Q: The starting design is a nanobody against bacterial ferrous iron transport protein A.

Target sequence: MALHRFRRRSRAGSDRKCPPDKPNLTQAQIDRPVLITGIDSTDQEMIDFLFTLGCFAGETITLISILADNYIIHVKGARYSIDTDLAKAILI

Starting binder sequence: EVQLVESGGGVVQPGGSLRLSCAASGFTFGKVIMYWYRQAAGIERELIASILRKGRKIYVDSVKGRFTISRDNSENTMYLQMNSLRAEDTGLYYCATSLSPRNPLDLVWGQGTLVTVSS

A model of the two together, with the target as the first chain:
């Protein structure tokens, strides 16, 4: 288990998943506005929907709170409750 | 000819309930995301609920837990069940969708149905 701090095969150890290559909204600090850098999804419906909310590259988004699988976000003057899949699609 | 026709608005007391309907025609209802917007006096229309083609529902935070969006693709109709109504829910309620494959922000609108919540 515990390992040396300098091991290229494992960083945190245990059965956790590798972190994504690019951060997404699920990793944002609460109450800290961030810029959206892109949308990471192959589902065109999800992309179109997020665009309708104002969730696209260059827009500011703030994670307000997390309750279970609900991410309360603030974007373009409104607060929405989105699920984890939508939150993961929003790159920061 | 594309038509969206809202109905079900009315006057209710705070804490009351209403069910809005949006009858759609002139397009393939099951292939689009459907939206409910509302507009209070002097304010721009705001998106309050969305229902995706496969039934995923997204709400603005202020109505989550009180409003339920639903769709019946066999009847080409979308619904909004509004419970625990508050004075700030007063406004014109519109259904909307995008039929533009290149621009999801190019919405077509119904004429609206008025909801008044007053004591």
């Amino acid at each position: 288990m515990a390992l040396h701090r300098f091991r290229r095969r494992s960083r945190a150890g245990s059965d956790r998943k590798c972190p994504p290559d690019k951060p997404n909204l699920t990793q944002a600090q609460i109450d800290r506005p961030v810029l959206i850098t892109g949308i990471d999804s192959t589902d065109q419906e999800m992309i179109d929907f997020l665009f309708t909310l104002g969730c696209f590259a260059g827009e500011t988004i703030t994670l307000i709170s997390i309750l279970a699988d609900n991410y309360i976000i603030h974007v373009k003057g409104a607060r929405y409750s989105i699920d984890t899949d939508l939150a993961k699609a929003i790159l920061i | 000819e594309v038509q969206l026709v809202e109905s079900g608005g009315g006057v209710v007391q705070p804490g009351g309930s209403l069910r809005l309907s949006c009858a759609a025609s002139g397009f393939t209802f099951g292939k689009v995301i459907m939206y409910w917007y509302r507009q209070a006096a002097g304010i721009e229309r705001e998106l309050i609920a969305s229902i995706l083609r496969k039934g995923r529902k997204i709400y603005v935070d202020s109505v989550k837990g009180r409003f339920t969006i639903s769709r019946d693709n066999s009847e080409n109709t979308m619904y909004l069940q509004m419970n625990s109504l508050r004075a700030e829910d007063t406004g014109l309620y519109y259904c909307a969708t995008s039929l533009s494959p290149r621009n999801p922000l190019d919405l077509v609108w119904g004429q609206g149905t008025l909801v008044t919540v007053s004591s």

How does it sit on the target?

A: Binder residues I33, Y35, S50 and L52 gather around the target's helical F49, while P104 and L105 in CDR3 rest against target F51. Binder R53 forms a salt bridge with target E45, and binder R56 pairs with target D83 and D85. Binder Y59 and D61 make backbone hydrogen bonds to a target strand, at S81 and R79.

Numbering runs sequentially along each chain, without an antibody scheme. All the structures and binding effects here are computed predictions, not measurements.

Q: Is the binder's L52F variant predicted to strengthen or weaken binding?

A: It is predicted to strengthen it, and becomes the current lead. Leucine contacts target E45 and F49; phenylalanine keeps both and also reaches M46. The broader ring probably covers this largely nonpolar patch of helix better. Elsewhere, binder I58 picks up target I82, and binder L105 trades target F51 for F56.

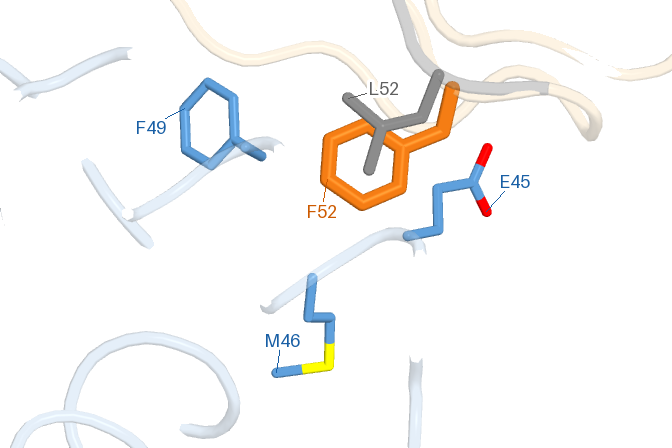
L52F beside target E45, M46 and F49, with the old side chain gray, the new one orange and target residues blue. The close-ups each come from a single predicted structure, whose polar contacts are dashed; the description keeps to bonds found in a majority of the models.

Q: Would S50L be expected to disrupt binding?

A: Yes, predicted binding is badly disrupted. The small serine sits against target F49, whereas the leucine variant cannot be placed reliably on the target. There may be too little room for a larger side chain, though no dependable structure confirms that.

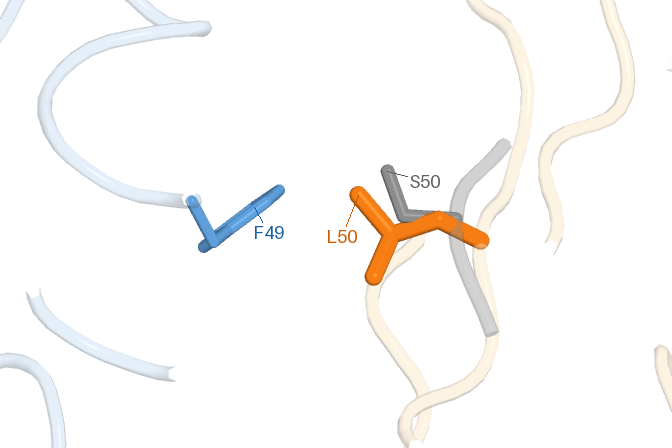
S50L shown with target F49.

Q: If the binder carried F52M, would its modelled binding get stronger?

A: No, it is predicted to weaken sharply instead. Methionine still meets target E45 and F49 but gives up M46, and binder L105 shifts from target F56 back to F51. A flexible nonpolar chain seems a poor substitute for the flat ring.

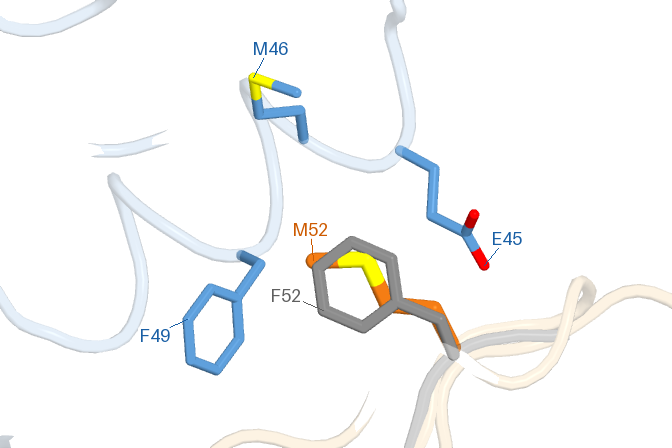
F52M alongside target E45, M46 and F49.

Q: I'm curious whether R56L leaves the target bound more firmly than the current lead does in the predictions.

A: No, less firmly, as modelled. Arginine forms a salt bridge with target D83 and lies against L86, while leucine only grazes them. Hydrogen bonds from binder Y59 to target S81 and from binder K64 to target N70 also disappear. Losing a positive charge beside an acidic patch is a likely cause.

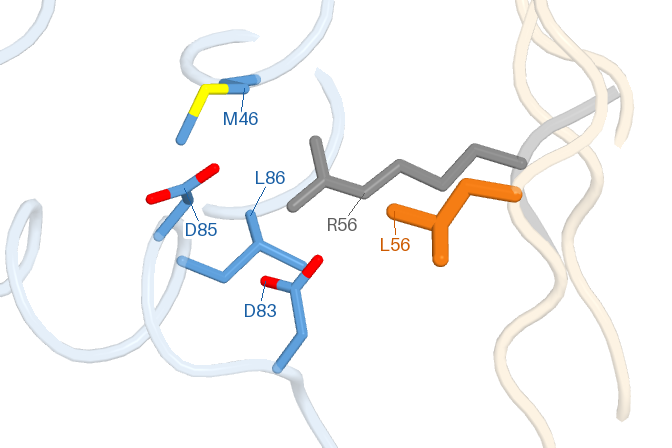
R56L among target M46, D83, D85 and L86.

Q: After I33L, is the binder expected to bind more or less avidly?

A: More avidly, by the prediction, so I33L joins L52F in the current lead. Both side chains touch target E45 and F49, so the contacts do not explain the gain. Leucine branches farther from the backbone and may fit the same space more comfortably.

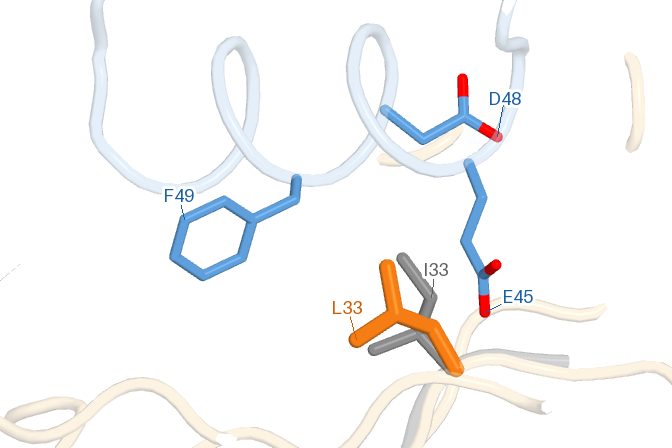
I33L with target E45, D48 and F49.

Q: Is the R53D variant predicted to strengthen or weaken binding?

A: It is predicted to weaken it greatly. The backbone hydrogen bond to target E45 survives, and binder L33 gains one too, but the salt bridge gives way to neighbouring negative charges. Exchanging attraction for repulsion probably accounts for the loss.

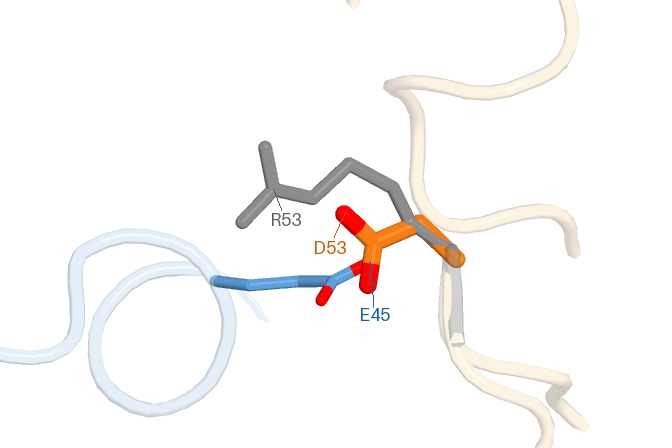
R53D next to target E45.

Q: Would R56H disrupt the predicted binding?

A: Yes, it is expected to disrupt it severely. In the current lead, arginine pairs with target D83 and D85 and leans on L86. Histidine merely brushes D83. Shorter and mostly uncharged at neutral pH, it appears to lack both the reach and the charge these aspartates favor.

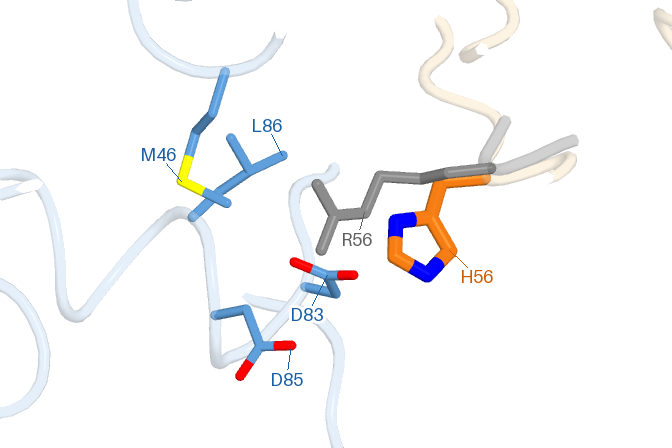
R56H shown with target M46, D83, D85 and L86.

Q: If the binder carried F52K, would its computed binding get stronger?

A: No, computed binding would be much weaker. Phenylalanine lies across target E45, M46 and F49, but lysine yields no trustworthy bound arrangement. A positive charge might look attractive near E45, yet the ring's nonpolar packing seems to matter more at this position.

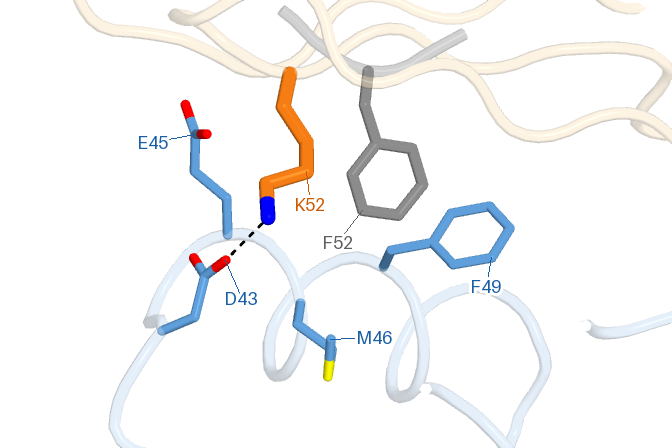
F52K with target D43, E45, M46 and F49.

Q: Does Y59Q leave the target bound more firmly than the current lead does, as modelled?

A: No, the prediction is far less firmly. Glutamine retains the backbone hydrogen bond with target S81, and the only contact lost is the hydrogen bond from binder K64 to target N70. That hardly explains so large a drop. Perhaps the tyrosine ring supports the binder's own local structure.

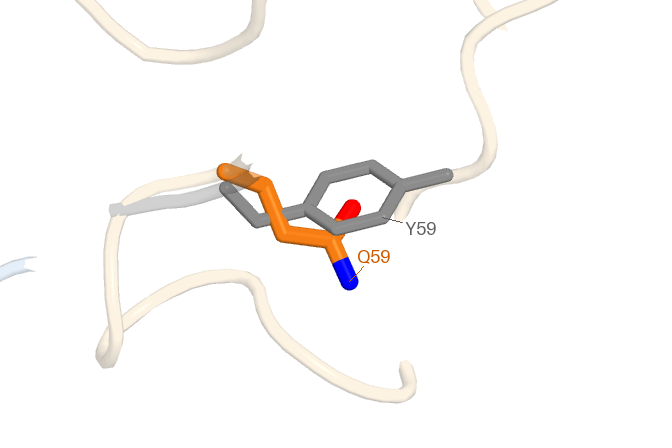
Y59Q, with no target residue near enough to be drawn.

Q: After R53W, is the target predicted to be held more or less avidly?

A: Much less avidly, it seems from the model. Tryptophan still rests on target E45 and hydrogen-bonds to it, but cannot form a salt bridge. Together with R53D, this suggests that positive charge matters here, and that simply avoiding repulsion is not enough.

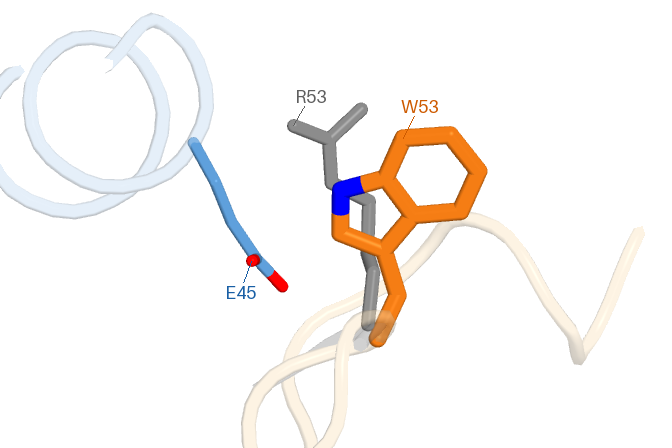
R53W beside target E45, with the old binder laid onto the new pose.

Q: Is I58V predicted to strengthen or weaken binding?

A: It is predicted to strengthen it, and the replacement is carried forward with I33L and L52F. Isoleucine touches target F49, I82 and L86, while the smaller valine keeps only F49. The lost contacts do not explain an improvement, although trimming the side chain could relieve crowding.

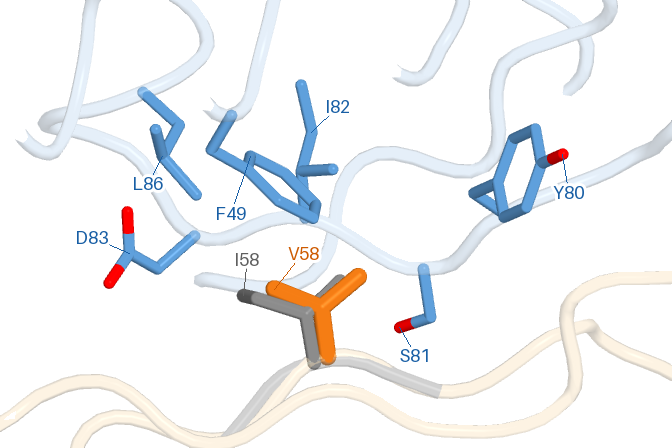
I58V among target F49, Y80, S81, I82, D83 and L86.

Q: Would R56Y be expected to disrupt binding?

A: Yes, predicted binding falls steeply. Tyrosine stays against target D83 and L86 and hydrogen-bonds to the D83 backbone, but the salt bridges to D83 and D85 vanish. Binder F52 also loses target M46. Leucine, histidine and tyrosine all fall short here, which points to arginine's charge pairing.

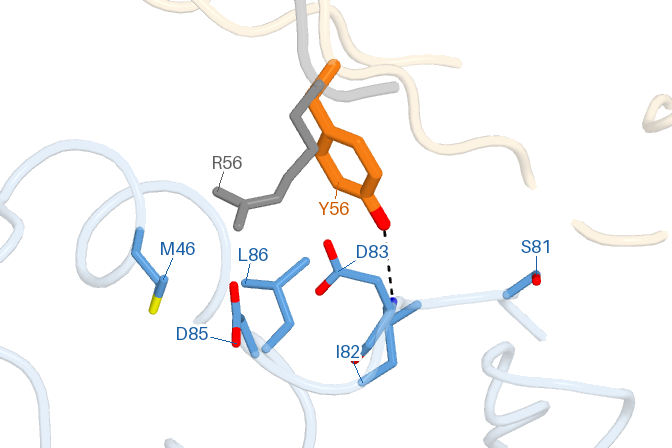
R56Y with target M46, S81, I82, D83, D85 and L86.

Q: If the binder carried F52L, restoring its original residue, would modelled binding get stronger?

A: No, it is expected to weaken instead. Leucine keeps target E45 and F49 but misses M46. Binder V60 also loses touch with target Y80, and binder K64 loses its hydrogen bond to target S81. The ring's advantage apparently persists alongside the later replacements.

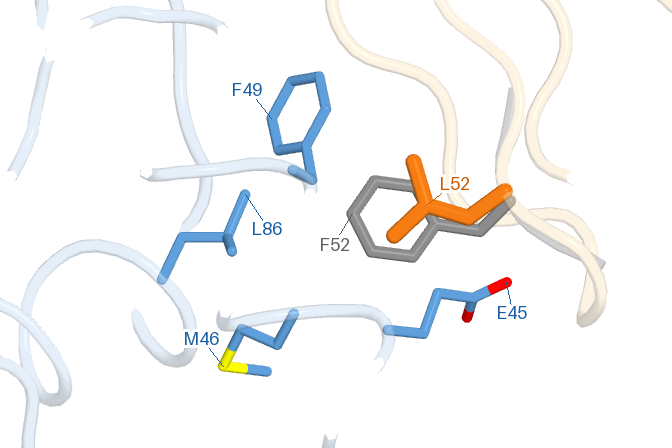
F52L beside target E45, M46, F49 and L86.

Q: I wonder whether Y35F is predicted to hold the target more firmly than the current lead does.

A: No, about as firmly in the prediction, so the tyrosine stays. Phenylalanine preserves the contacts with target F49 and T52 while dropping the hydrogen bond to T52. The ring therefore seems to contribute more than the hydroxyl.

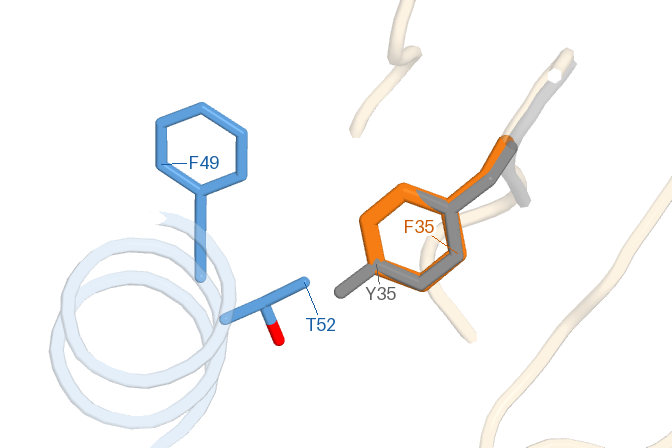
Y35F alongside target F49 and T52.

Q: After Y59F, is computed binding more or less avid?

A: Apparently neither; computed binding looks about the same, and the replacement is not kept. Either residue makes the backbone hydrogen bond with target S81. Since glutamine also makes it yet fares poorly, the aromatic ring is probably the useful part of this side chain.

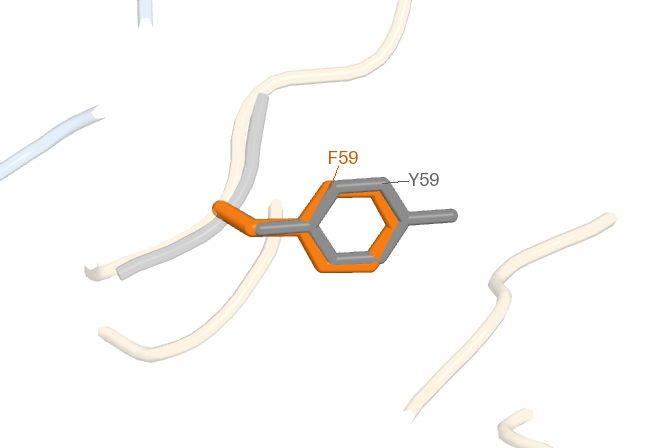
Y59F, with no target residue within drawing distance.

Q: Is the L107F variant predicted to strengthen or weaken binding?

A: It is predicted to strengthen it, and becomes the current lead. This CDR3 leucine has no consistent target contact, and phenylalanine only skims target T52. Elsewhere, binder D61 gains contact with target I72 and binder L105 with target F51, while binder K64 loses its hydrogen bond to target S81. The benefit may be indirect, through how the loop sits.

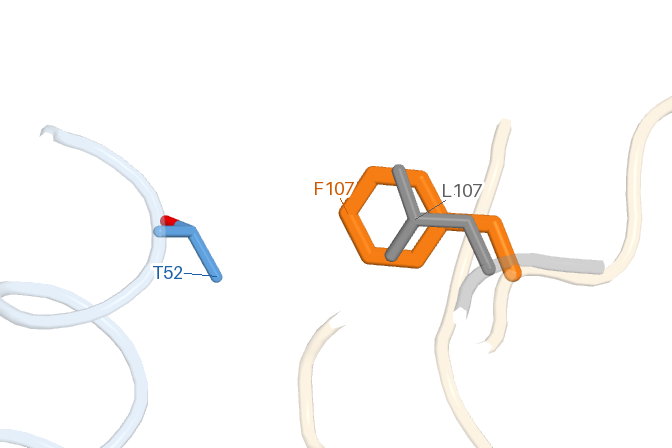
L107F shown with target T52.

Q: If the binder carried G30S, would its predicted binding get stronger?

A: No, predicted binding would stay about the same, and the glycine remains. Neither residue at this CDR1 position makes lasting contact with the target, which plausibly explains the lack of effect.

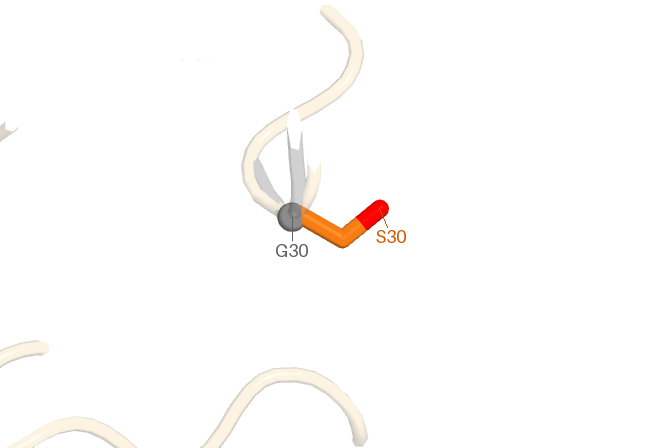
G30S, with no target residue close enough to appear.

Q: Which design comes out best overall?

A: The one carrying I33L, L52F, I58V and L107F. It is predicted to bind far better than the starting design, and its interface is modelled with confidence.

Final binder sequence: EVQLVESGGGVVQPGGSLRLSCAASGFTFGKVLMYWYRQAAGIERELIASIFRKGRKVYVDSVKGRFTISRDNSENTMYLQMNSLRAEDTGLYYCATSLSPRNPLDFVWGQGTLVTVSS

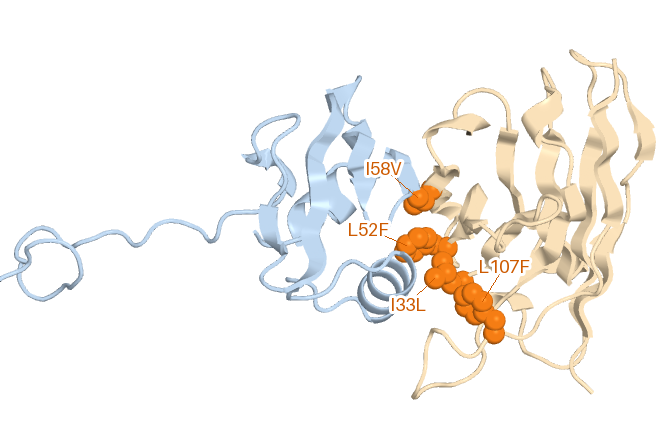
The whole final complex, with the target pale blue, the binder pale orange and the side chains changed by I33L, L52F, I58V and L107F as orange spheres.

Q: What does this target want from a binder?

A: The predictions favor a closely fitted, mostly nonpolar surface around target F49. On the binder, that means phenylalanine at 52 reaching target M46, leucine at 33, valine at 58, a small serine at 50, and either tyrosine or phenylalanine at 35. Beside that surface they favor arginines, at binder 53 for target E45 and at binder 56 for target D83 and D85.

The best model also keeps the backbone pairing of binder 59 and 61 with target S81 and R79, and the packing of binder P104 and L105 against target F51. Aromatic rings are favored at binder 59 and 107, perhaps for structural support.

The binder replacements that the predictions argue against are leucine at 50, a nonaromatic side chain at 52 or 59, and loss of the positive charge at 53 or 56, even when the new residue offers a hydrogen bond in its place.